Scientist: The surface this nanobody covers on U6 snRNA-associated Sm-like protein LSm8 is mostly β-strand, with a short helix alongside.

The target sequence is MTSALENYINRTVAVITSDGRMIVGTLKGFDQTINLILDESHERVFSSSQGVEQVVLGLYIVRGDNV

The starting nanobody is EVQLVESGGGVVQPGGSLRLSCAASGFTFSRNTMYWYRQAAGIERELIASITVGGRPYYVKSVKGRFTISRDNSENTMYLQMNSLRAEDTGLYYCAKEKRGIPGIIILGPDGMDYWGQGTLVTVSS

Modelled complex:
Amino acid sequence: MTSALENYINRTVAVITSDGRMIVGTLKGFDQTINLILDESHERVFSSSQGVEQVVLGLYIVRGDNV
Amino acid sequence: EVQLVESGGGVVQPGGSLRLSCAASGFTFSRNTMYWYRQAAGIERELIASITVGGRPYYVKSVKGRFTISRDNSENTMYLQMNSLRAEDTGLYYCAKEKRGIPGIIILGPDGMDYWGQGTLVTVSS
């Protein structure tokens, strides 16, 4: 389970949350319940007037139950 | 055994269009997030698009707005519609499936992929 994530430490991932948000960031850490620490993260938000917008989040923790 | 077979590559002029297909077998296609990668000469494979089980697409910036990923679970086939092709789109295009393990994450590096197709060549030249 966690071995694939270990190979991606310090790499950019896209996380789709259970409520449909897309969080992009650099994976800095994780635990055995797949709680994720993302650095330099942003949320991608689609806008019909502006195309894809980015909402800066910075250091962000995605709970494993929201993945 | 798992097989992924790409088709639809060819030679096109800049501004042209191609539609790639990835026929899948040996696993439950409808339950996997699927990926398109491309590899230009001398460069590592790069992710260009993915599509989740529920049909939600992801695109890298360089192709967003020009490429459209889709899937047909009844035919076990993923597609990539490529429009407004440019010389920098030249490369070998692979489909891939993710390693078992982490639903809801699109892993943006190739080390997370479980199986790869053999690739279909796209050449964009005038």

How do they meet?

Colleague: The structures and binding outcomes here are all computed, with no measurements behind them. Numbering runs sequentially along each chain. In the binder's CDR3, G104 and I106 pair their backbones with target I16 and A14, while I102, I105, I107 and L108 lie against the helix and strands. CDR2 covers target G20, M22 and R44, and framework K64 rests on target V52.

Scientist: Take the binder substitutions R56I, L108F and D111E. R56 hydrogen-bonds to the backbone of target G20, L108 lies against target T12 and V13, and D111 has no stable partner. Is this mutant predicted to bind better?

Colleague: No, it is predicted to bind worse. It has no reliable placement on the target, so contacts cannot show which substitution is responsible. The starting design remains the parent, the one we build on.

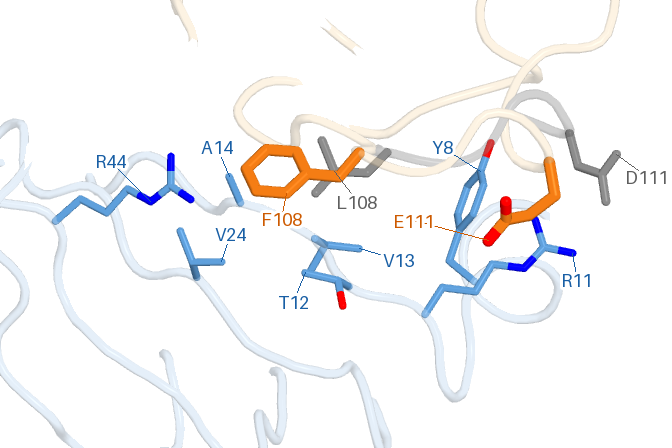
L108F and D111E near target R11, T12 and V13, with old side chains gray, new ones orange and target residues blue. Throughout, dashed lines are the polar contacts of just the one model drawn; only those that persist from model to model count as bonds in the text.

Scientist: I105 nestles against target V13 and L36, while G112 makes no lasting contact. Is predicted binding gained or reduced with I105G and G112A?

Colleague: Greatly reduced in the prediction, with no dependable bound arrangement. Removing the isoleucine side chain probably leaves a hydrophobic gap, though G112A may contribute.

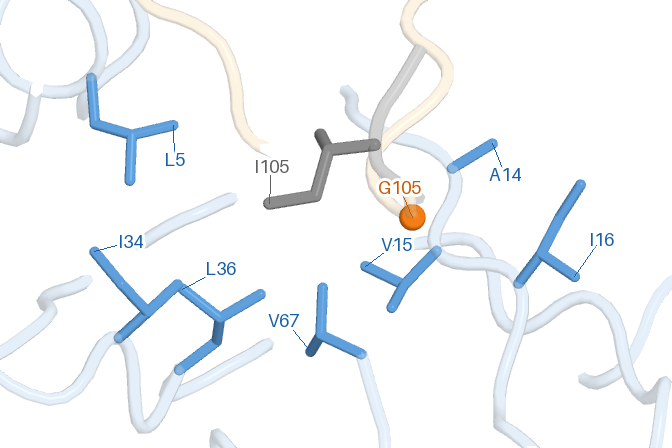
I105G near target L5, I34 and L36.

Scientist: G104 meets target I16 through backbone pairing alone. Is G104N tolerated without loss of predicted affinity?

Colleague: Yes, and predicted affinity even improves. Asparagine keeps the pairing and also leans on I16, so the added surface plausibly helps. Binder I106 loses its contact with that residue, while binder K64 reaches target F46. This mutant becomes the parent.

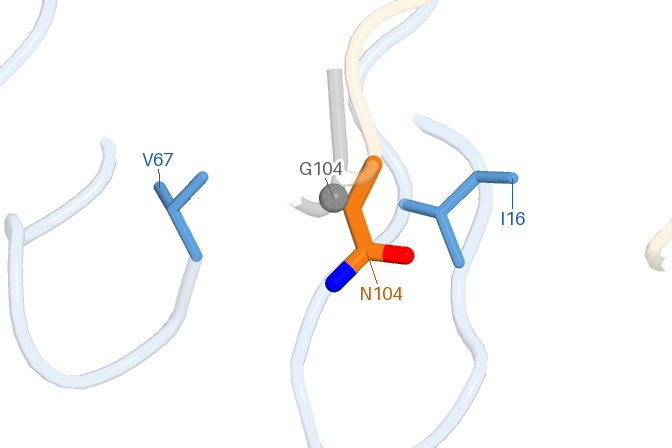
G104N beside target I16 and V67.

Scientist: Now R56 touches target I16 and M22 and bonds to G20, while I106 sits on target A14. Would R56T with I106K be expected to mature affinity?

Colleague: No, the pair erodes predicted affinity. T56 finds no steady partner, and K106 keeps only the backbone pairing. CDR3 gains contacts with the target helix, but binder Y59 and K64 let go of target R44, F46 and V52. Lost nonpolar contact at either substituted position could explain the decline.

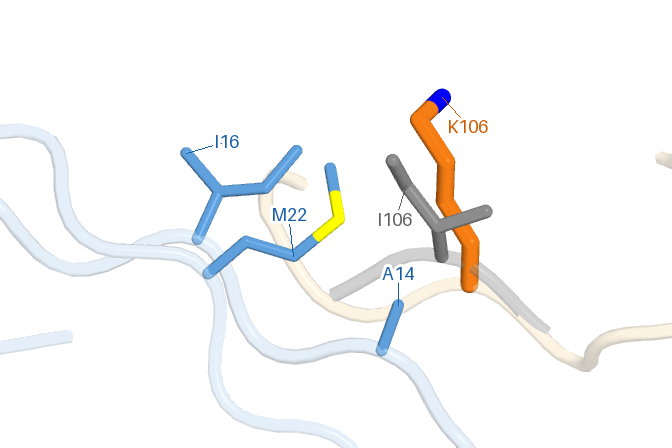
I106K near target A14, I16 and M22.

Scientist: With those same contacts at R56 and I106, and Y58 lying on target M22 and R44 and hydrogen-bonding to the latter, do R56K, Y58D and I106W make a weaker predicted binder?

Colleague: Yes, far weaker in the prediction, with no clear docking. Aspartate may suit the methionine surface poorly, and tryptophan may crowd the paired strands, but their effects cannot be separated.

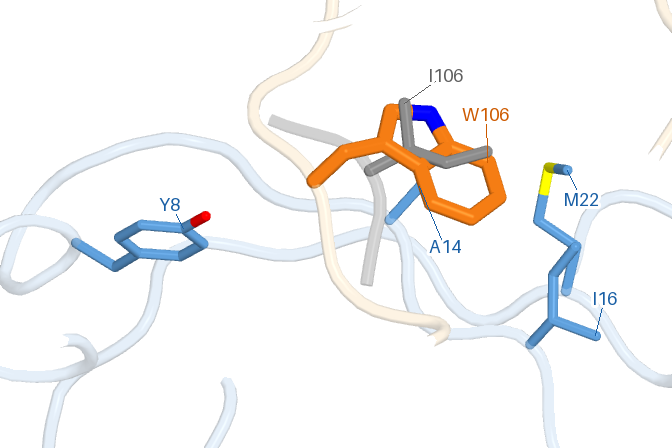
I106W near target A14, I16 and M22.

Scientist: Next are R56I and D111G. R56 still touches target I16, G20 and M22, and in this parent D111 forms a salt bridge with target R11. Does the pair improve predicted binding?

Colleague: Yes, predicted binding goes up. I56 rests against target I16, and G111 makes a backbone hydrogen bond to R11. Binder E98 and I102 gain hydrogen bonds to target Y8, and I102 reaches target A4. Isoleucine may suit the nonpolar patch while glycine lets CDR3 settle, though neither is isolated here. Both pass into the new parent.

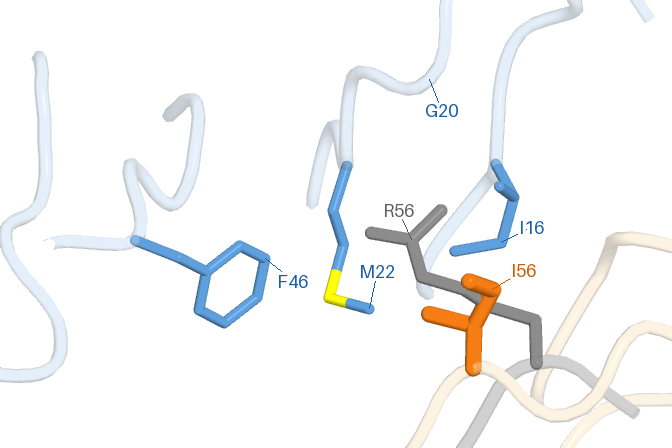
R56I near target I16, G20 and M22.

Scientist: Y58 lies against target M22 and R44, and G111 has that backbone bond. Is modelled binding gained or reduced with Y58F and G111D?

Colleague: Modelled binding is reduced. Both positions keep those contacts, and binder R100 gains a backbone bond to target Y8, but binder E98 and I102 lose their bonds to it, and I102 leaves target A4. That suggests an unfavorable shift in CDR3.

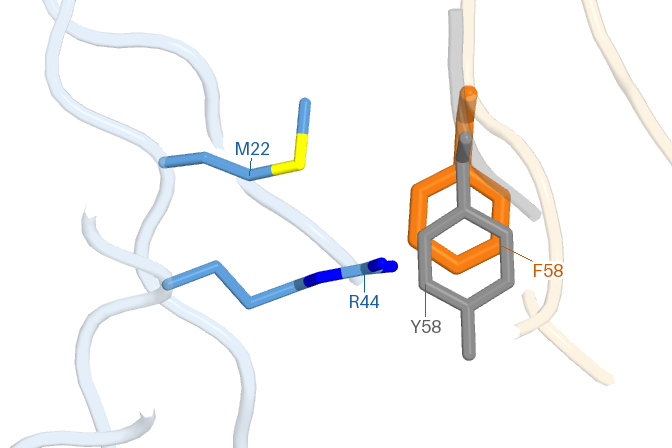
Y58F beside target M22 and R44.

Scientist: I106 pairs with target A14 and presses against it. Is I106L tolerated without loss of computed affinity?

Colleague: No, computed affinity is lost. Leucine makes the same contacts, so they don't explain the result. Isoleucine's β-branched side chain may simply favor the strand shape more.

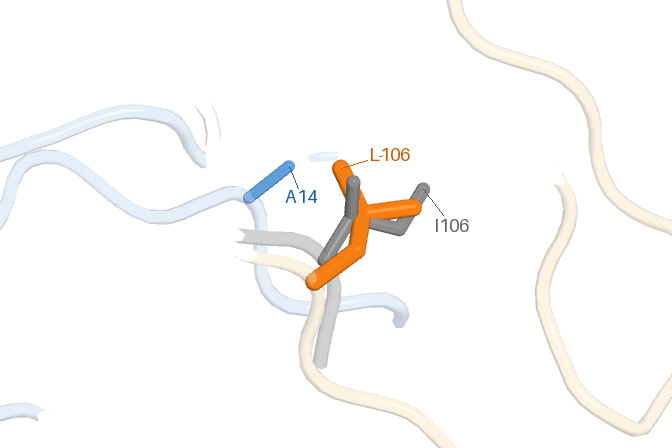
I106L beside target A14.

Scientist: P57 grazes target M22, I107 lies against target Y8 and R11, and G112 just brushes R11. Would P57W, I107M and G112D count as affinity-maturing in the predictions?

Colleague: No, they sharply erode predicted affinity, and no trustworthy complex emerges. Replacing proline and glycine could reshape both loops, but no single substitution can be blamed.

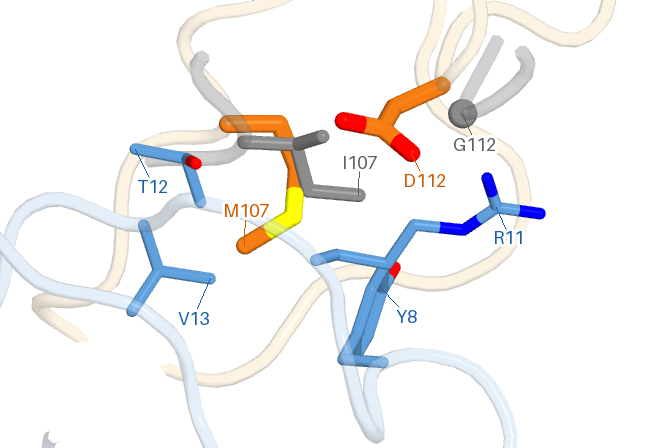
I107M and G112D near target Y8 and R11.

Scientist: Y58E alone replaces the ring that lies on target M22 and R44. Is the binder expected to be weaker?

Colleague: Yes, it is expected to be much weaker, and its placement becomes uncertain. Glutamate could in principle pair with the arginine, but apparently that cannot replace a broad aromatic face.

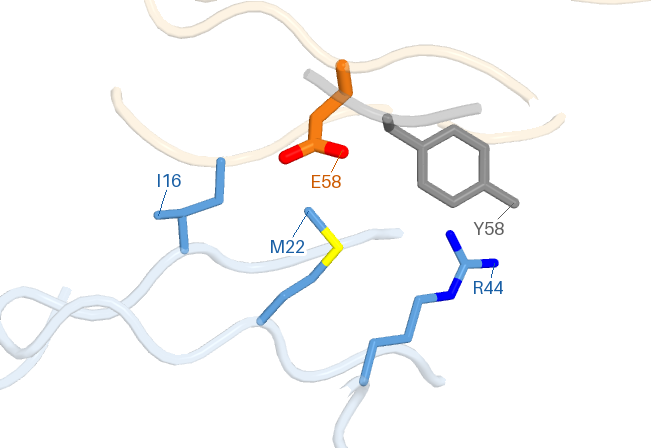
Y58E near target I16, M22 and R44.

Scientist: N104 pairs with target I16, I106 pairs with target A14, and I107 touches target Y8 and R11. Do N104Y, I106L and I107R give better predicted binding?

Colleague: No, predicted binding is far worse, without a reliable bound structure. I106L is already unfavorable alone, and arginine at 107 may add repulsion from target R11. The tyrosine's part cannot be read from this mutant.

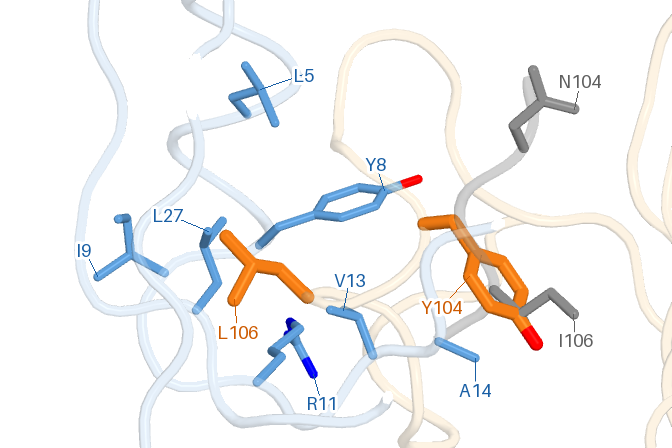
I106L and N104Y laid onto the parent's pose, with target L5, Y8, V13 and A14.

Scientist: Back to the ring on target M22 and R44. Is computed binding gained or reduced with Y58R?

Colleague: Computed binding is greatly reduced, and the docking is unresolved. Repulsion from R44 may contribute, but since glutamate also fares badly, losing the ring is the likelier shared cause.

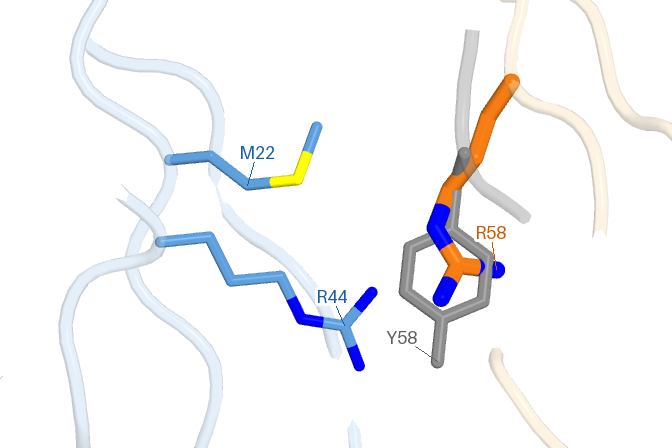
Y58R beside target M22 and R44.

Scientist: N104 pairs with and leans on target I16, and G111 bonds to target R11. Are N104G and G111E tolerated without loss of predicted affinity?

Colleague: No, a great deal of predicted affinity is lost. G104 keeps only the backbone pairing. E111 forms a salt bridge with R11, but the backbone bond there disappears, as do contacts from binder E98, I102 and I105 to target Y8. The charge pair seems poor compensation.

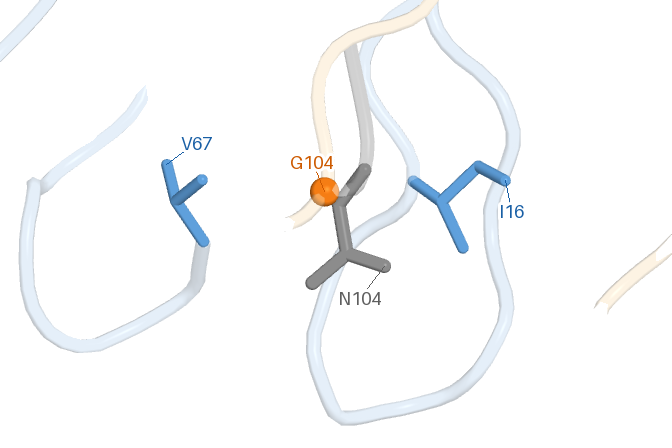
N104G beside target I16 and V67.

Scientist: Y58F by itself removes only the hydroxyl from the ring on target M22 and R44. Does it weaken the modelled binding?

Colleague: No, modelled binding is about unchanged, and the parent keeps Y58. Phenylalanine touches the same residues, so the hydroxyl looks dispensable. This also points to G111D as the source of the loss when the two are combined.

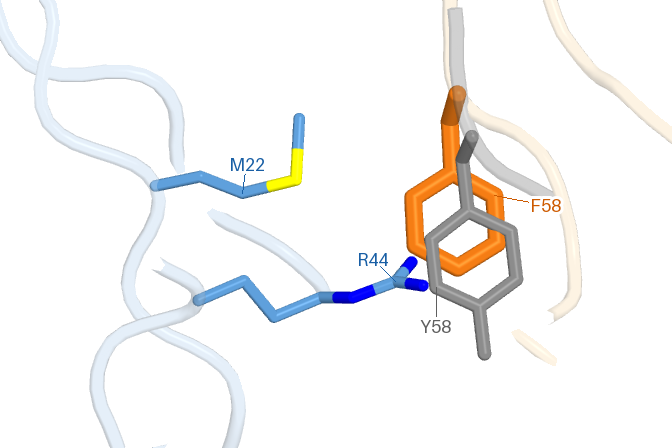
Y58F with target M22 and R44.

Scientist: Y59 makes a backbone hydrogen bond to target R44, and N104 pairs with target I16. Would Y59W with N104P be expected to mature affinity?

Colleague: No, expected affinity erodes severely, and no convincing complex forms. Proline lacks an amide hydrogen and fits strands poorly, so it may disrupt the pairing, although Y59W could also matter.

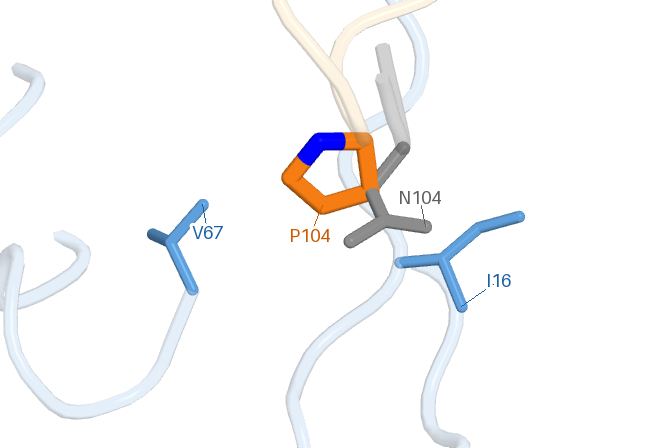
N104P near target I16 and V67.

Scientist: N104G alone removes the side chain resting on target I16. Is that predicted to bind better?

Colleague: No, it is predicted to bind worse. The backbone pairing survives without the packing, which supports a role for the side chain. Binder Y59 also loses its bond to target R44, and binder K64 comes near that like charge. The decline is smaller than with G111E included, suggesting that glutamate carries its own cost.

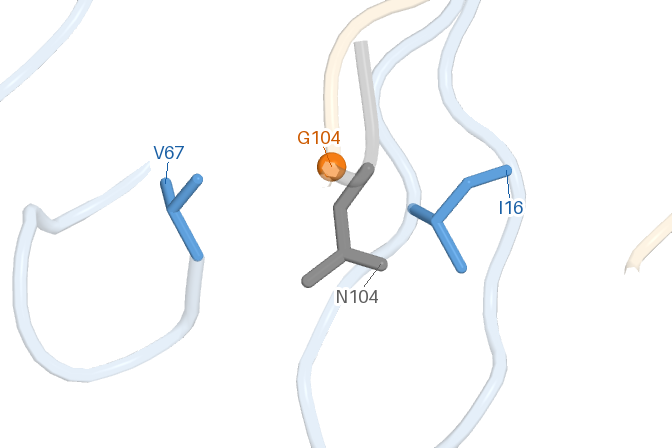
N104G with target I16 and V67.

Scientist: N104 leans on target I16, I107 lies against target Y8 and R11, and P110 has no steady partner. Is predicted binding gained or reduced with N104Y, I107L and P110N?

Colleague: Gained in the prediction, so all three are kept. Y104 retains the pairing with I16 and reaches target V67, L107 covers Y8 and R11, and N110 adds a backbone hydrogen bond to R11. Binder E98 also settles against Y8. The ring and the added bond may both help, but the credit cannot be divided.

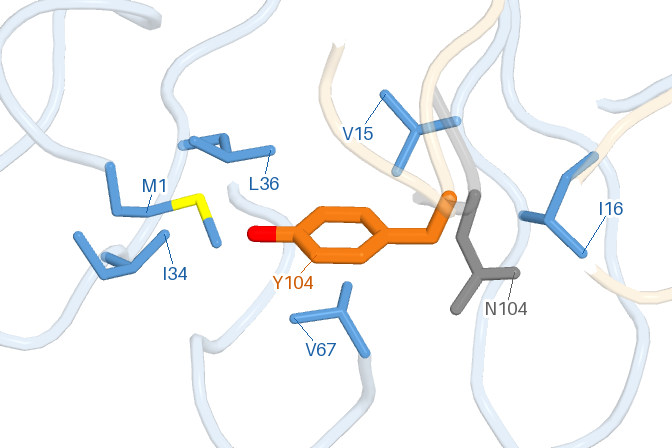
N104Y near target V15, I16 and V67.

Scientist: Which design ranks highest overall?

Colleague: That mutant, which carries R56I, G104Y, I107L, P110N and D111G relative to the start. It is predicted to bind far better than the starting nanobody, with a confidently modelled interface.

Its sequence is EVQLVESGGGVVQPGGSLRLSCAASGFTFSRNTMYWYRQAAGIERELIASITVGGIPYYVKSVKGRFTISRDNSENTMYLQMNSLRAEDTGLYYCAKEKRGIPYIILLGNGGMDYWGQGTLVTVSS

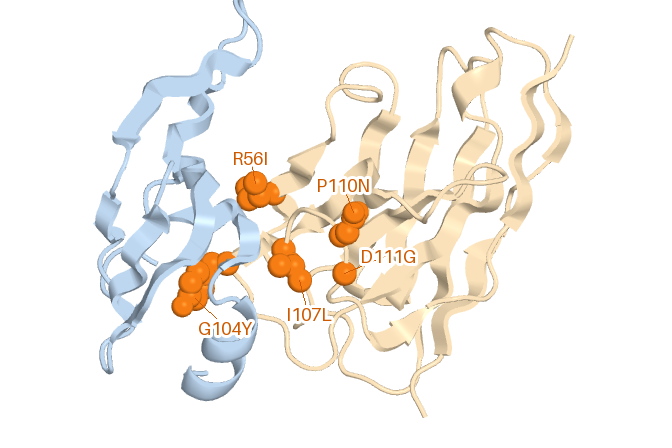
The whole final complex, with the target pale blue, the binder pale orange and side chains that differ from the start as orange spheres.

Scientist: So what does this target want from a binder?

Colleague: The predictions favor a CDR3 that lies alongside the target strand, with binder positions 104, 106 and 108 pairing backbones with target I16, A14 and T12. Aliphatic side chains at 102 and 105 through 108 cover the helix and strands, with isoleucine preferred over leucine at 106. Position 104 does better with asparagine than glycine, and holds tyrosine in the best combination. At 111, glycine is favored over an acid, even one that forms a salt bridge with target R11, and it goes with hydrogen bonds from binder E98 and I102 to target Y8.

In CDR2, the predictions favor an aromatic ring at 58, either tyrosine or phenylalanine, against target M22 and R44, and they accommodate isoleucine at 56 against target I16. They argue against charge at 58. Glycine at 105, proline at 104, lysine or tryptophan at 106 and arginine at 107 also look best avoided, though that evidence comes only from combined substitutions.